Substitutions in a nanobody against a bacterial zinc ribbon protein

The target is a bacterial protein annotated as a putative zinc ribbon domain-containing protein, and the sequence used here may be just one domain of it.

Target sequence: MDFCQSCGMPLENPGDHGTGSDGGIDNDYWCHCLVAGRFTEPDITMEEMIDKVVGYMENHADIPKGQARPMLVTFMPTLKRWKGEGYFPPTLKHKN

The site combined a largely hydrophobic helical surface with neighbouring loops, including the stretch at the target's N-terminus. The binder was a nanobody of 112 residues.

Starting nanobody sequence: EVQLVESGGGLVQAGGSLRLSCVASGITSDIEFMAWYRQPPGNERDWVATIVDDRTLYADSVKGRFTVSRDNAKNTLYLQMNSLEPEDTATYYCWDYSRMIWGQGTLVTVSS

This is the structural model for those sequences.
């Protein structure tokens, strides 16, 4: 199962994938997160992304209110975008 | 239909161990993103542990004492609980992230 390395959403269908700078399919990111090799929200913080995903899960998934956030706070830092592996932060602080 | 069934709960003394199982039935695909939650008496469900692909994640309150694991051949998620404390008393639920479904729960009671 592939998961978006920015927001953590499952990438279940071929149309869920984002696109690289050459317009080709990107294997790491959701189509609403990466377009033409660029993040659709380049300045969003990890905390803001957690807030958005919590809201999505509580509105579109069968998860009780307040039950997604603790998991996402722990899960989100493991994703490539937030670990710094996708780019150049030579010193990603060890946190969490 | 897809169902999750927890088992392995019971009464145990503080310092003891239990191993919980969560069997996914009616399923033909992987159980690659699964979590354990627990609901203490009179409280809300709290996140305990998650397994996603080959990664395991734990709430601070259970780190070093609990281990989540998976056996894909049996479609079964496990929670090994060691060094149990009275504060671990709760109904334990498994949850499948990809299918957004809960199990029915299994009660764990830790006595002093």
């Amino acid at each position: 199962m592939d998961f978006c390395q920015s927001c953590g959403m499952p990438l279940e269908n071929p149309g869920d994938h984002g696109t690289g700078s050459d317009g080709g399919i990107d294997n790491d990111y959701w189509c609403h997160c990466l377009v033409a090799g660029r993040f659709t929200e380049p300045d969003i913080t990890m905390e803001e992304m957690i807030d958005k995903v919590v809201g999505y899960m509580e509105n579109h998934a069968d998860i009780p209110k307040g039950q997604a956030r603790p998991m996402l706070v722990t899960f989100m830092p493991t994703l490539k975008r937030w670990k710094g592996e996708g780019y150049f932060p030579p010193t990603l602080k060890h946190k969490n | 239909e897809v169902q999750l069934v927890e088992s392995g709960g019971g009464l145990v003394q503080a310092g003891g161990s239990l191993r919980l199982s969560c069997v996914a039935s009616g399923i033909t695909s992987d159980i690659e993103f699964m979590a354990w939650y627990r609901q203490p008496p009179g409280n809300e469900r709290d996140w305990v542990a998650t397994i996603v692909d080959d990664r395991t994640l734990y709430a601070d309150s259970v780190k070093g004492r609990f281990t989540v694991s998976r056996d894909n051949a049996k479609n079964t998620l496990y929670l090994q609980m060691n060094s149990l404390e009275p504060e671990d008393t709760a109904t334990y639920y498994c949850w499948d992230y990809s299918r957004m479904i809960w199990g029915q729960g299994t009660l764990v009671t830790v006595s002093s």

Residues are numbered sequentially along each chain, without an antibody numbering scheme. Every structure and outcome below is a computational prediction, and none was measured in a laboratory. Each design was made from the best design so far and compared with it, beginning with the starting nanobody.

1. In this model, V52E with W95I appeared to leave the nanobody far worse at binding. Its V52, in CDR2, had rested against the target's F3 and F75, and its W95, in CDR3, against M57 and I63. The variant could not be placed reliably. A charge beside aromatic rings and the loss of a broad side chain were both plausible causes, and the pair was dropped.

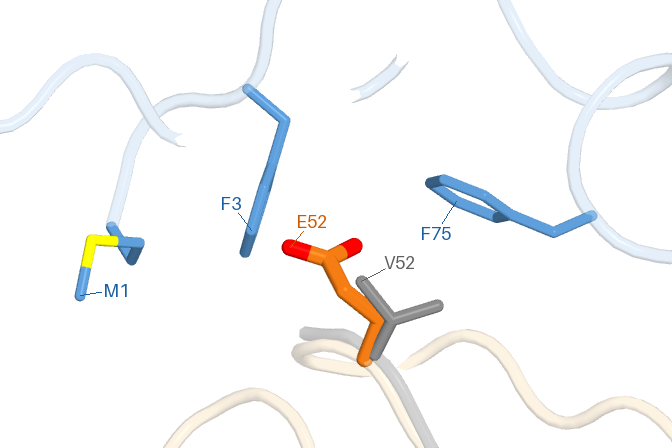
V52E near target M1, F3 and F75, laid onto the earlier design's pose, with the old side chain gray, the new one orange and target residues blue. Here and below, any dashes link polar atoms that lie close in one sampled model; the description keeps to bonds found in a majority of the models.

2. The thing to know about E32V is that it left the predicted interaction about the same. In CDR1, glutamate had hydrogen-bonded to the backbone of the target's M1, whereas valine made a nonpolar contact with that residue. The hydrogen bond therefore seemed replaceable, but the exchange brought no advantage and was not kept.

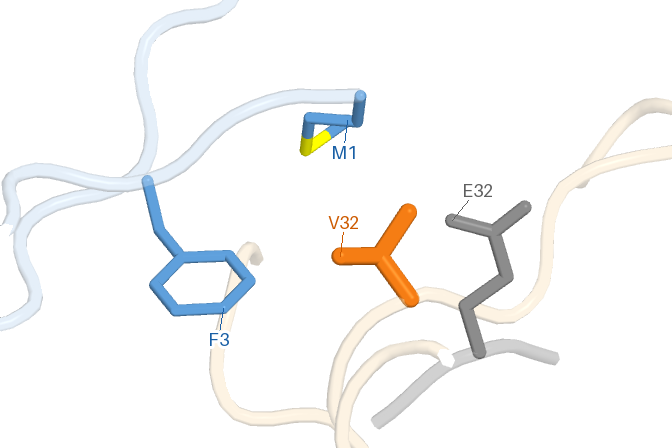
E32V with target M1 and F3.

3. The predicted change in binding for Y97N was a decrease. This CDR3 tyrosine had lain among the target's F3, P10, M57 and M71, and with asparagine the binding mode became uncertain. A small polar amide probably could not cover those hydrophobic side chains as the ring had. Y97 stayed.

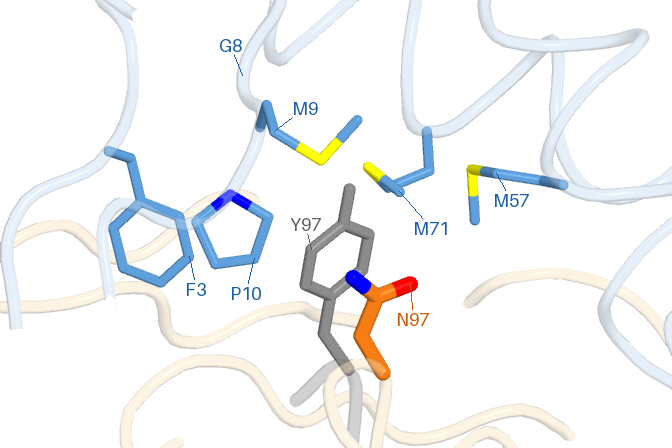
Y97N with target F3, P10, M57 and M71.

4. E32I with M100Y yielded a nanobody expected to grip the target about as firmly as the best design so far. Isoleucine traded the backbone hydrogen bond for contact with the target's M1 and F3. In CDR3, methionine had met the target's A61, while tyrosine also reached Y56, M57 and H60. Touching more of the target did not by itself improve the prediction, and neither substitution was kept.

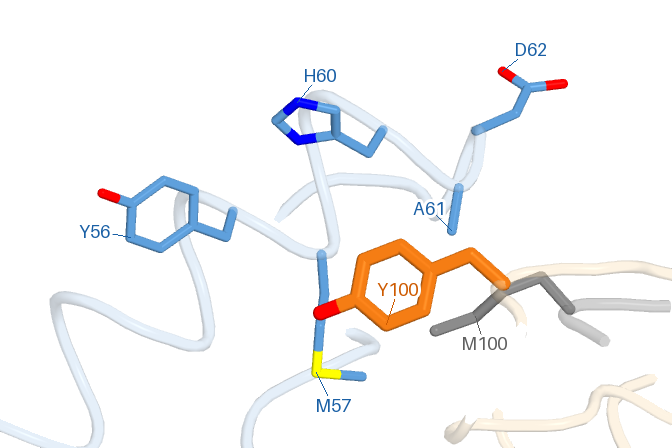
M100Y with target Y56, M57, H60 and A61.

5. S98L appeared to make the nanobody no better or worse at binding in the model. The CDR3 serine had only grazed the target's M1 and E12, and leucine settled against P10. Elsewhere, the nanobody's R55 came close to the target's K83, a like charge that may have offset any gain. Serine remained.

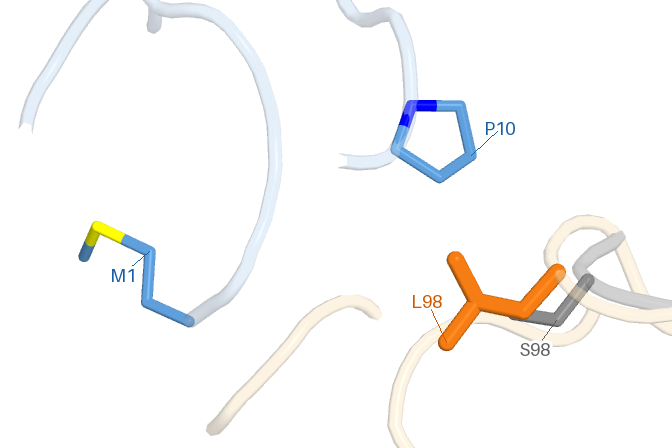
S98L with target M1 and P10.

6. Taken together, L57R and Y97H left the predicted interaction essentially unchanged. In CDR2, leucine had touched the target's T74 and F75, while arginine lay along V73 and T74. Histidine at 97 kept F3 and M57, gave up P10 and M71, reached F75 and hydrogen-bonded to the backbone of the target's G8. A flat ring may thus have preserved much of tyrosine's role, but the pair was not adopted.

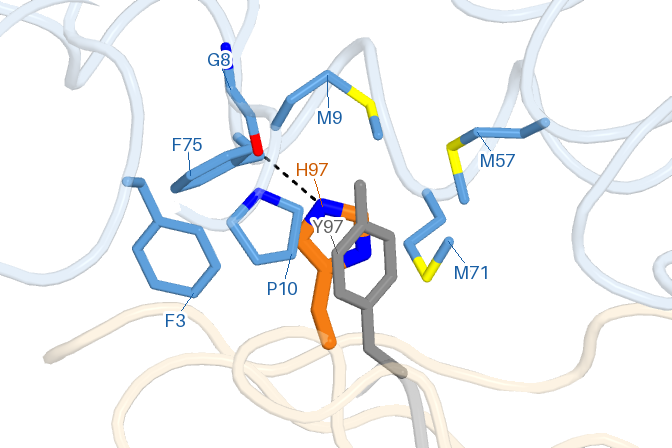
Y97H with target F3, G8, M57 and F75.

7. For Y97D, the computed change in binding was a large decrease. No dependable complex emerged to show what replaced the tyrosine's contacts with the target's F3, P10, M57 and M71. Aspartate, like asparagine, removed the ring, and it probably added the cost of burying a charge in hydrophobic surroundings. It was discarded.

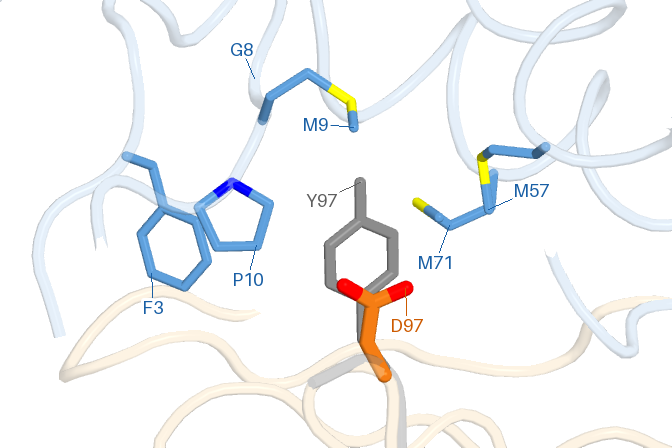
Y97D laid onto the earlier design's pose, near target F3, P10, M57 and M71.

8. R55H with W95Y gave a nanobody predicted to hold the target about as firmly as before. In CDR2, arginine had hydrogen-bonded to the side chain and backbone of the target's T78, and histidine found no lasting partner. Tyrosine at 95 lost the target's M57, kept I63 and hydrogen-bonded to the backbone of A61. Either both changes were mild or they offset each other. The starting nanobody remained the best design so far.

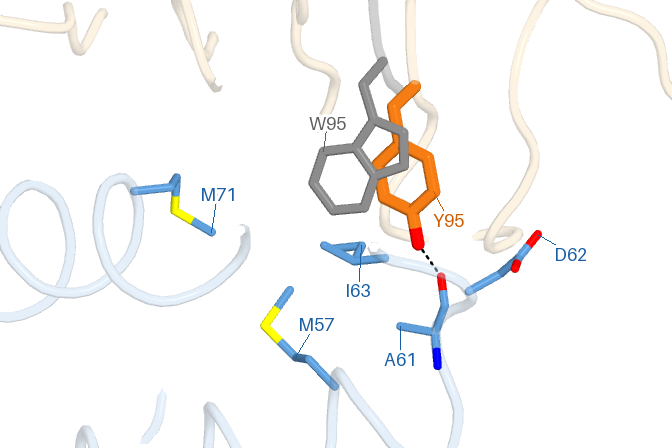
W95Y with target M57, A61 and I63.

9. In the model, F33L with V52H appeared to make the nanobody better at binding. In CDR1, phenylalanine had met the target's F3, M71 and F75, whereas leucine touched only F75. Position 52 kept F75 and exchanged F3 for T78. Meanwhile, the nanobody's W95 gained the target's M71 and its Y97 gained F75, so the smaller leucine may have let CDR3 settle closer. Neither substitution was tested alone, and both were carried forward.

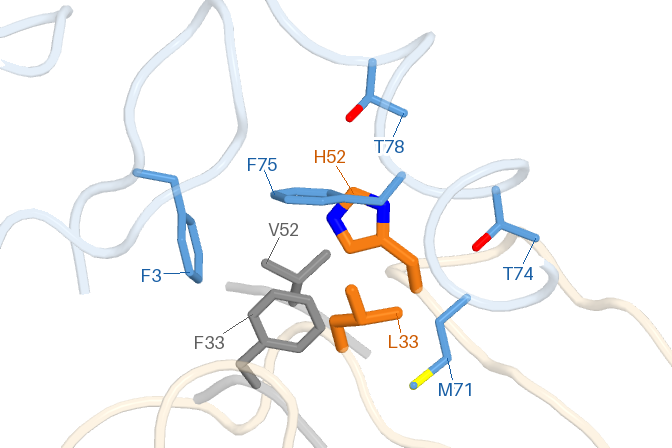
F33L and V52H with target F3, M71, F75 and T78.

10. Y97W combined with M100D weakened the predicted interaction. Tryptophan retained the tyrosine's contacts with the target's F3, M57 and F75 and its hydrogen bond to the G8 backbone, while exchanging L72 for P10 and M71. Aspartate at 100 kept the target's A61 but lost Y56. The larger ring or the new charge could have been responsible, and both were dropped.

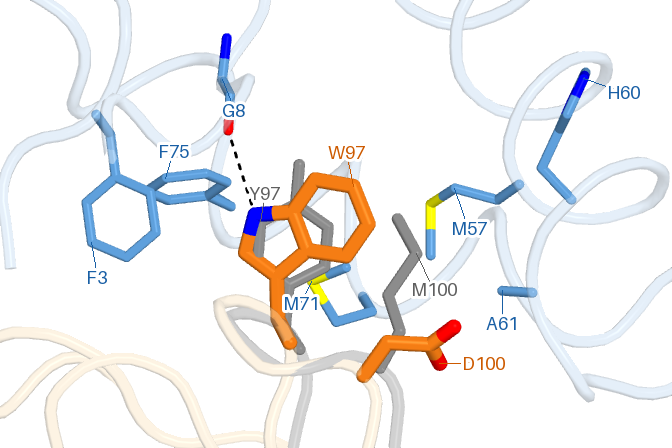
Y97W and M100D with target F3, G8, M57, A61 and F75.

11. Predicted binding decreased with T50M. This CDR2 threonine had sat against the target's M71 and T74. Methionine kept M71 but met F75 in place of T74, and the nanobody's framework R45 lost the target's P64. The longer side chain may have crowded a spot suited to a compact one, so T50 stayed.

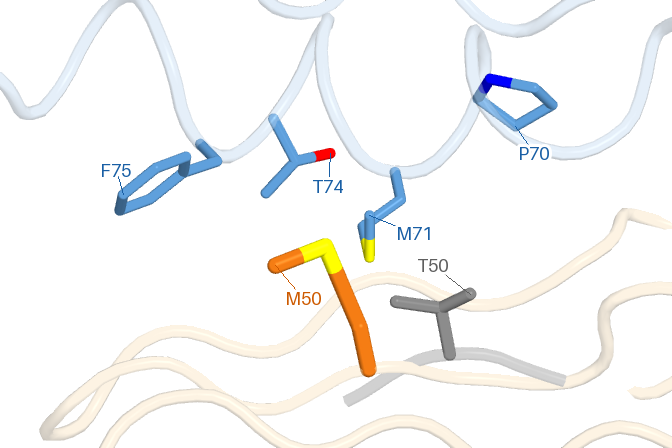
T50M with target M71, T74 and F75.

12. L57D yielded a nanobody expected to grip the target more firmly than the best design so far. Leucine had by now been resting on the target's P70 and T74. Aspartate let go of P70, stayed against T74 and formed a hydrogen bond with it. That bond may have helped, as may simply shedding hydrophobic bulk beside a polar threonine. The substitution was carried forward.

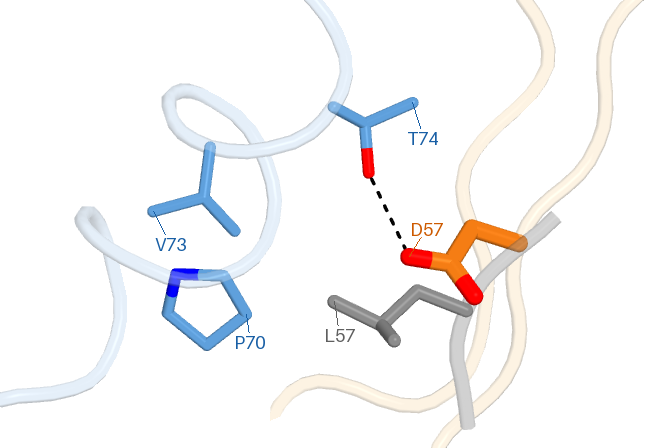
L57D with target P70 and T74.

13. In this model, L33K with S98A appeared to leave the nanobody much worse at binding. Leucine had been in contact with the target's M71 and F75, and serine with M1, but the variant's position on the target was unresolved. A charged lysine in that hydrophobic patch was the likelier culprit, although alanine's part was not isolated. Neither was kept.

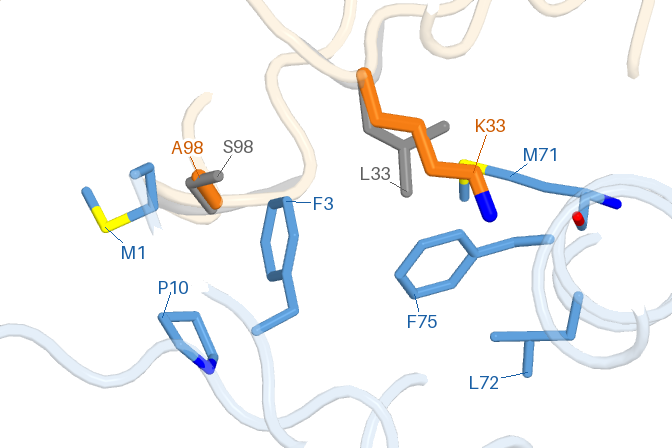
S98A and L33K laid onto the earlier design's pose, near target M1, M71 and F75.

14. The thing to know about E32K, D53E and S98K together is that they strengthened the predicted interaction. Position 32 gave up the target's M1 and F3 for a salt bridge with D2. Position 98 moved from the target's M1 to F3, P10 and E12, while position 53 in CDR2 made no persistent contact before or after. Lysines plausibly suited this acidic stretch, with their long stems also able to lie against nonpolar residues. The credit could not be divided, and all three were carried forward.

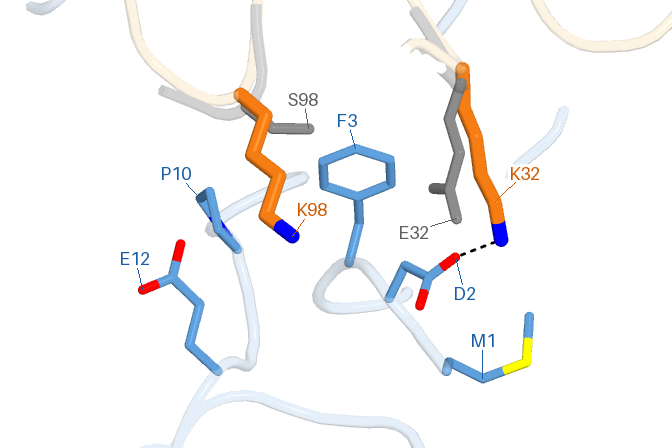
S98K and E32K with target D2, F3, P10 and E12.

15. The computed change in binding for S29G with T56I was negligible. Neither position, in CDR1 and CDR2 respectively, engaged the target consistently with either side chain, which probably explained the result. The nanobody's R55 lost a contact with the target's T78 at no evident cost. The pair was set aside.

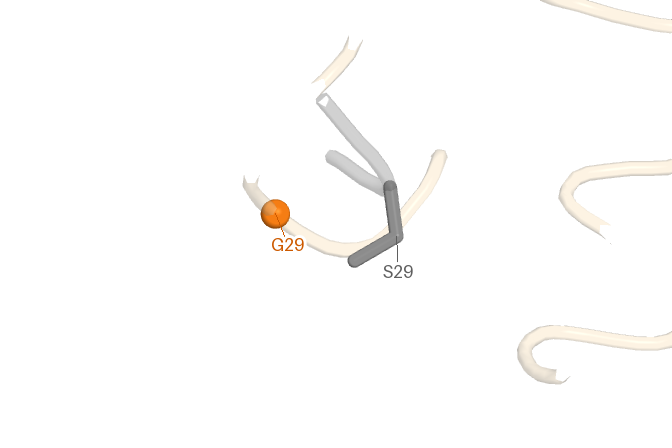
S29G, with no target residue close enough to be drawn.

16. L33Y with Y97I produced a nanobody predicted to grip the target far less firmly. Leucine had touched the target's F75, and Y97 had met F3, M57, M71 and F75 while hydrogen-bonding to the G8 backbone. The new complex was too uncertain to interpret. Isoleucine offered neither a ring nor a side-chain hydrogen bond, and tyrosine at 33 may have been too bulky. Both were dropped.

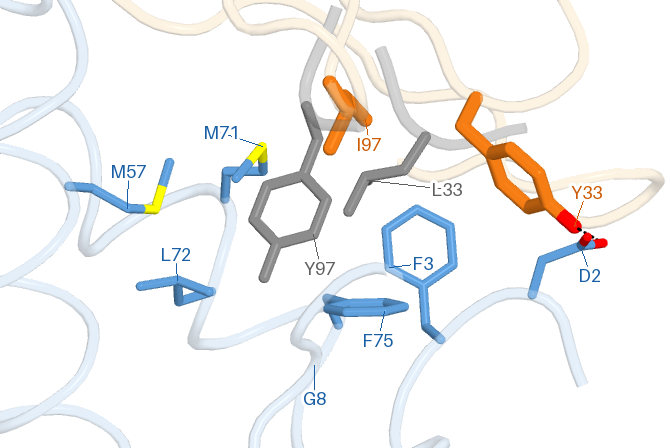
Y97I and L33Y laid onto the earlier design's pose, near target F3, G8, M57, M71 and F75.

17. I31L appeared to leave modelled binding about where it was. This CDR1 position had no regular contact with the target as either residue. Nearby, the nanobody's K32 gained the target's F3, while its D30 approached the like-charged D2. These shifts brought no net benefit, and I31 stayed.

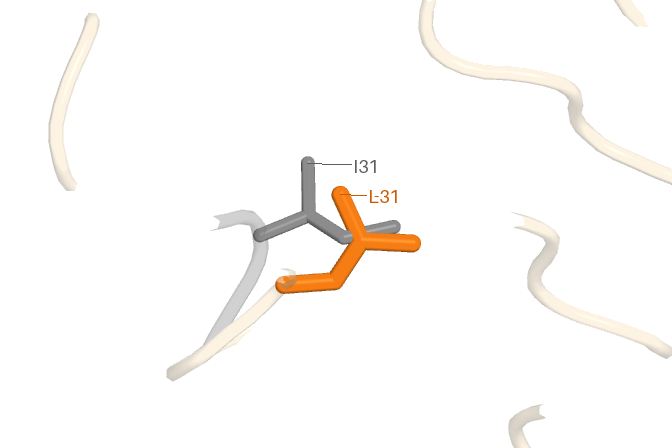
I31L, with no target residue close enough to be drawn.

18. Together, L33T, Y58K and M100R greatly weakened the predicted interaction. Where leucine had rested on the target's F75, threonine only brushed M71 and F75. Position 58 in CDR2 stayed out of contact, and arginine at 100 kept the target's A61 but lost Y56. The nanobody's D57 also lost its hydrogen bond to T74. Thinner hydrophobic contact was a plausible cause, though no substitution could be singled out, and none was kept.

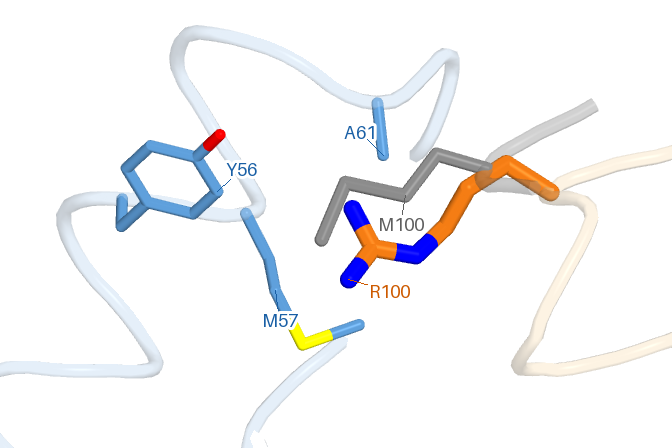
M100R with target Y56, M57 and A61.

19. The predicted change in binding for D30G with D57G was an increase. Position 30 in CDR1 had no stable target contact either way, and glycine at 57 gave up the hydrogen bond to the target's T74, scarcely reaching that residue. Elsewhere, the nanobody's K32 gained the target's F3, W47 gained M71 and R55 gained P77. Removing negative charge, including one that had approached the target's D2 in design 17, may have helped, as may extra room at 57. The contacts did not settle the cause. Both substitutions were kept.

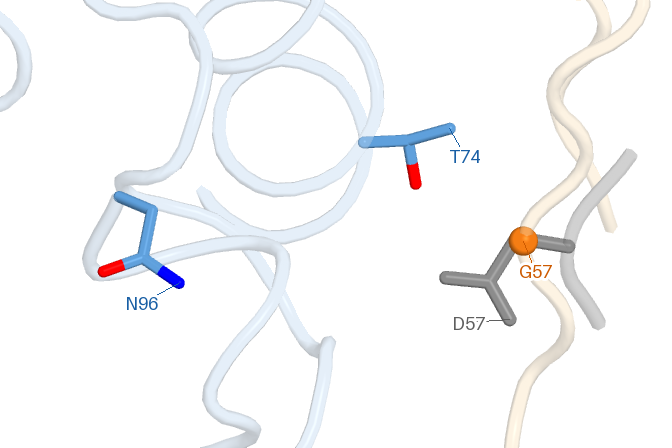
D57G with target T74 and N96.

Design 19 was the best overall, with a confidently modelled interface and far better predicted binding than the start. Relative to the starting nanobody, it carried D30G, E32K, F33L, V52H, D53E, L57G and S98K.

Final nanobody sequence: EVQLVESGGGLVQAGGSLRLSCVASGITSGIKLMAWYRQPPGNERDWVATIHEDRTGYADSVKGRFTVSRDNAKNTLYLQMNSLEPEDTATYYCWDYKRMIWGQGTLVTVSS

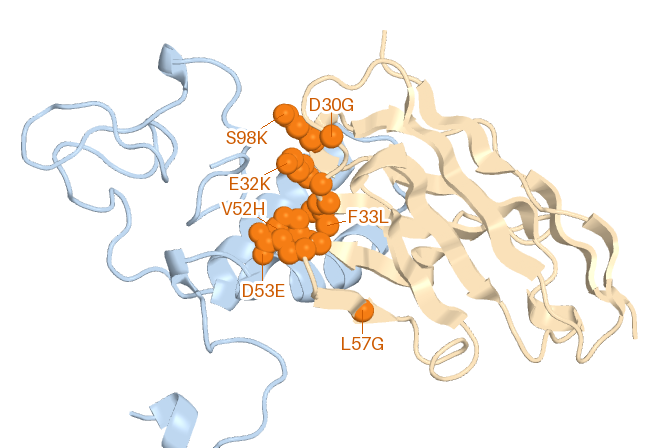
The whole final complex, with the target pale blue, the nanobody pale orange and side chains that differ from the start shown as orange spheres.

The predictions favored covering the target's hydrophobic F3, M57, M71 and F75 with well-fitted side chains. At nanobody position 97 that meant tyrosine, which also hydrogen-bonded to the G8 backbone, although histidine was tolerated in one pairing. They favored leucine at 33 together with histidine at 52, which ended up against F75 and hydrogen-bonded to T78, and a compact threonine at 50. An aromatic at 95 lay against the target's I63. The framework's Y37, W47 and W102 hydrogen-bonded to the target's Q67 or D62, but were never varied.

Around that core, the predictions favored lysines at 32 and 98 near the target's acidic D2 and E12, and glycine at 30, all introduced in combinations. Position 57 did best with aspartate and then glycine, suggesting that it needed neither bulk nor a hydrogen bond to T74.

The clearest things to avoid were asparagine or aspartate at 97 and methionine at 50. Lysine, tyrosine or threonine at 33, glutamate at 52, isoleucine at 95 or 97, tryptophan at 97 and charged residues at 100 also appeared only in designs predicted to bind worse, though always alongside other substitutions.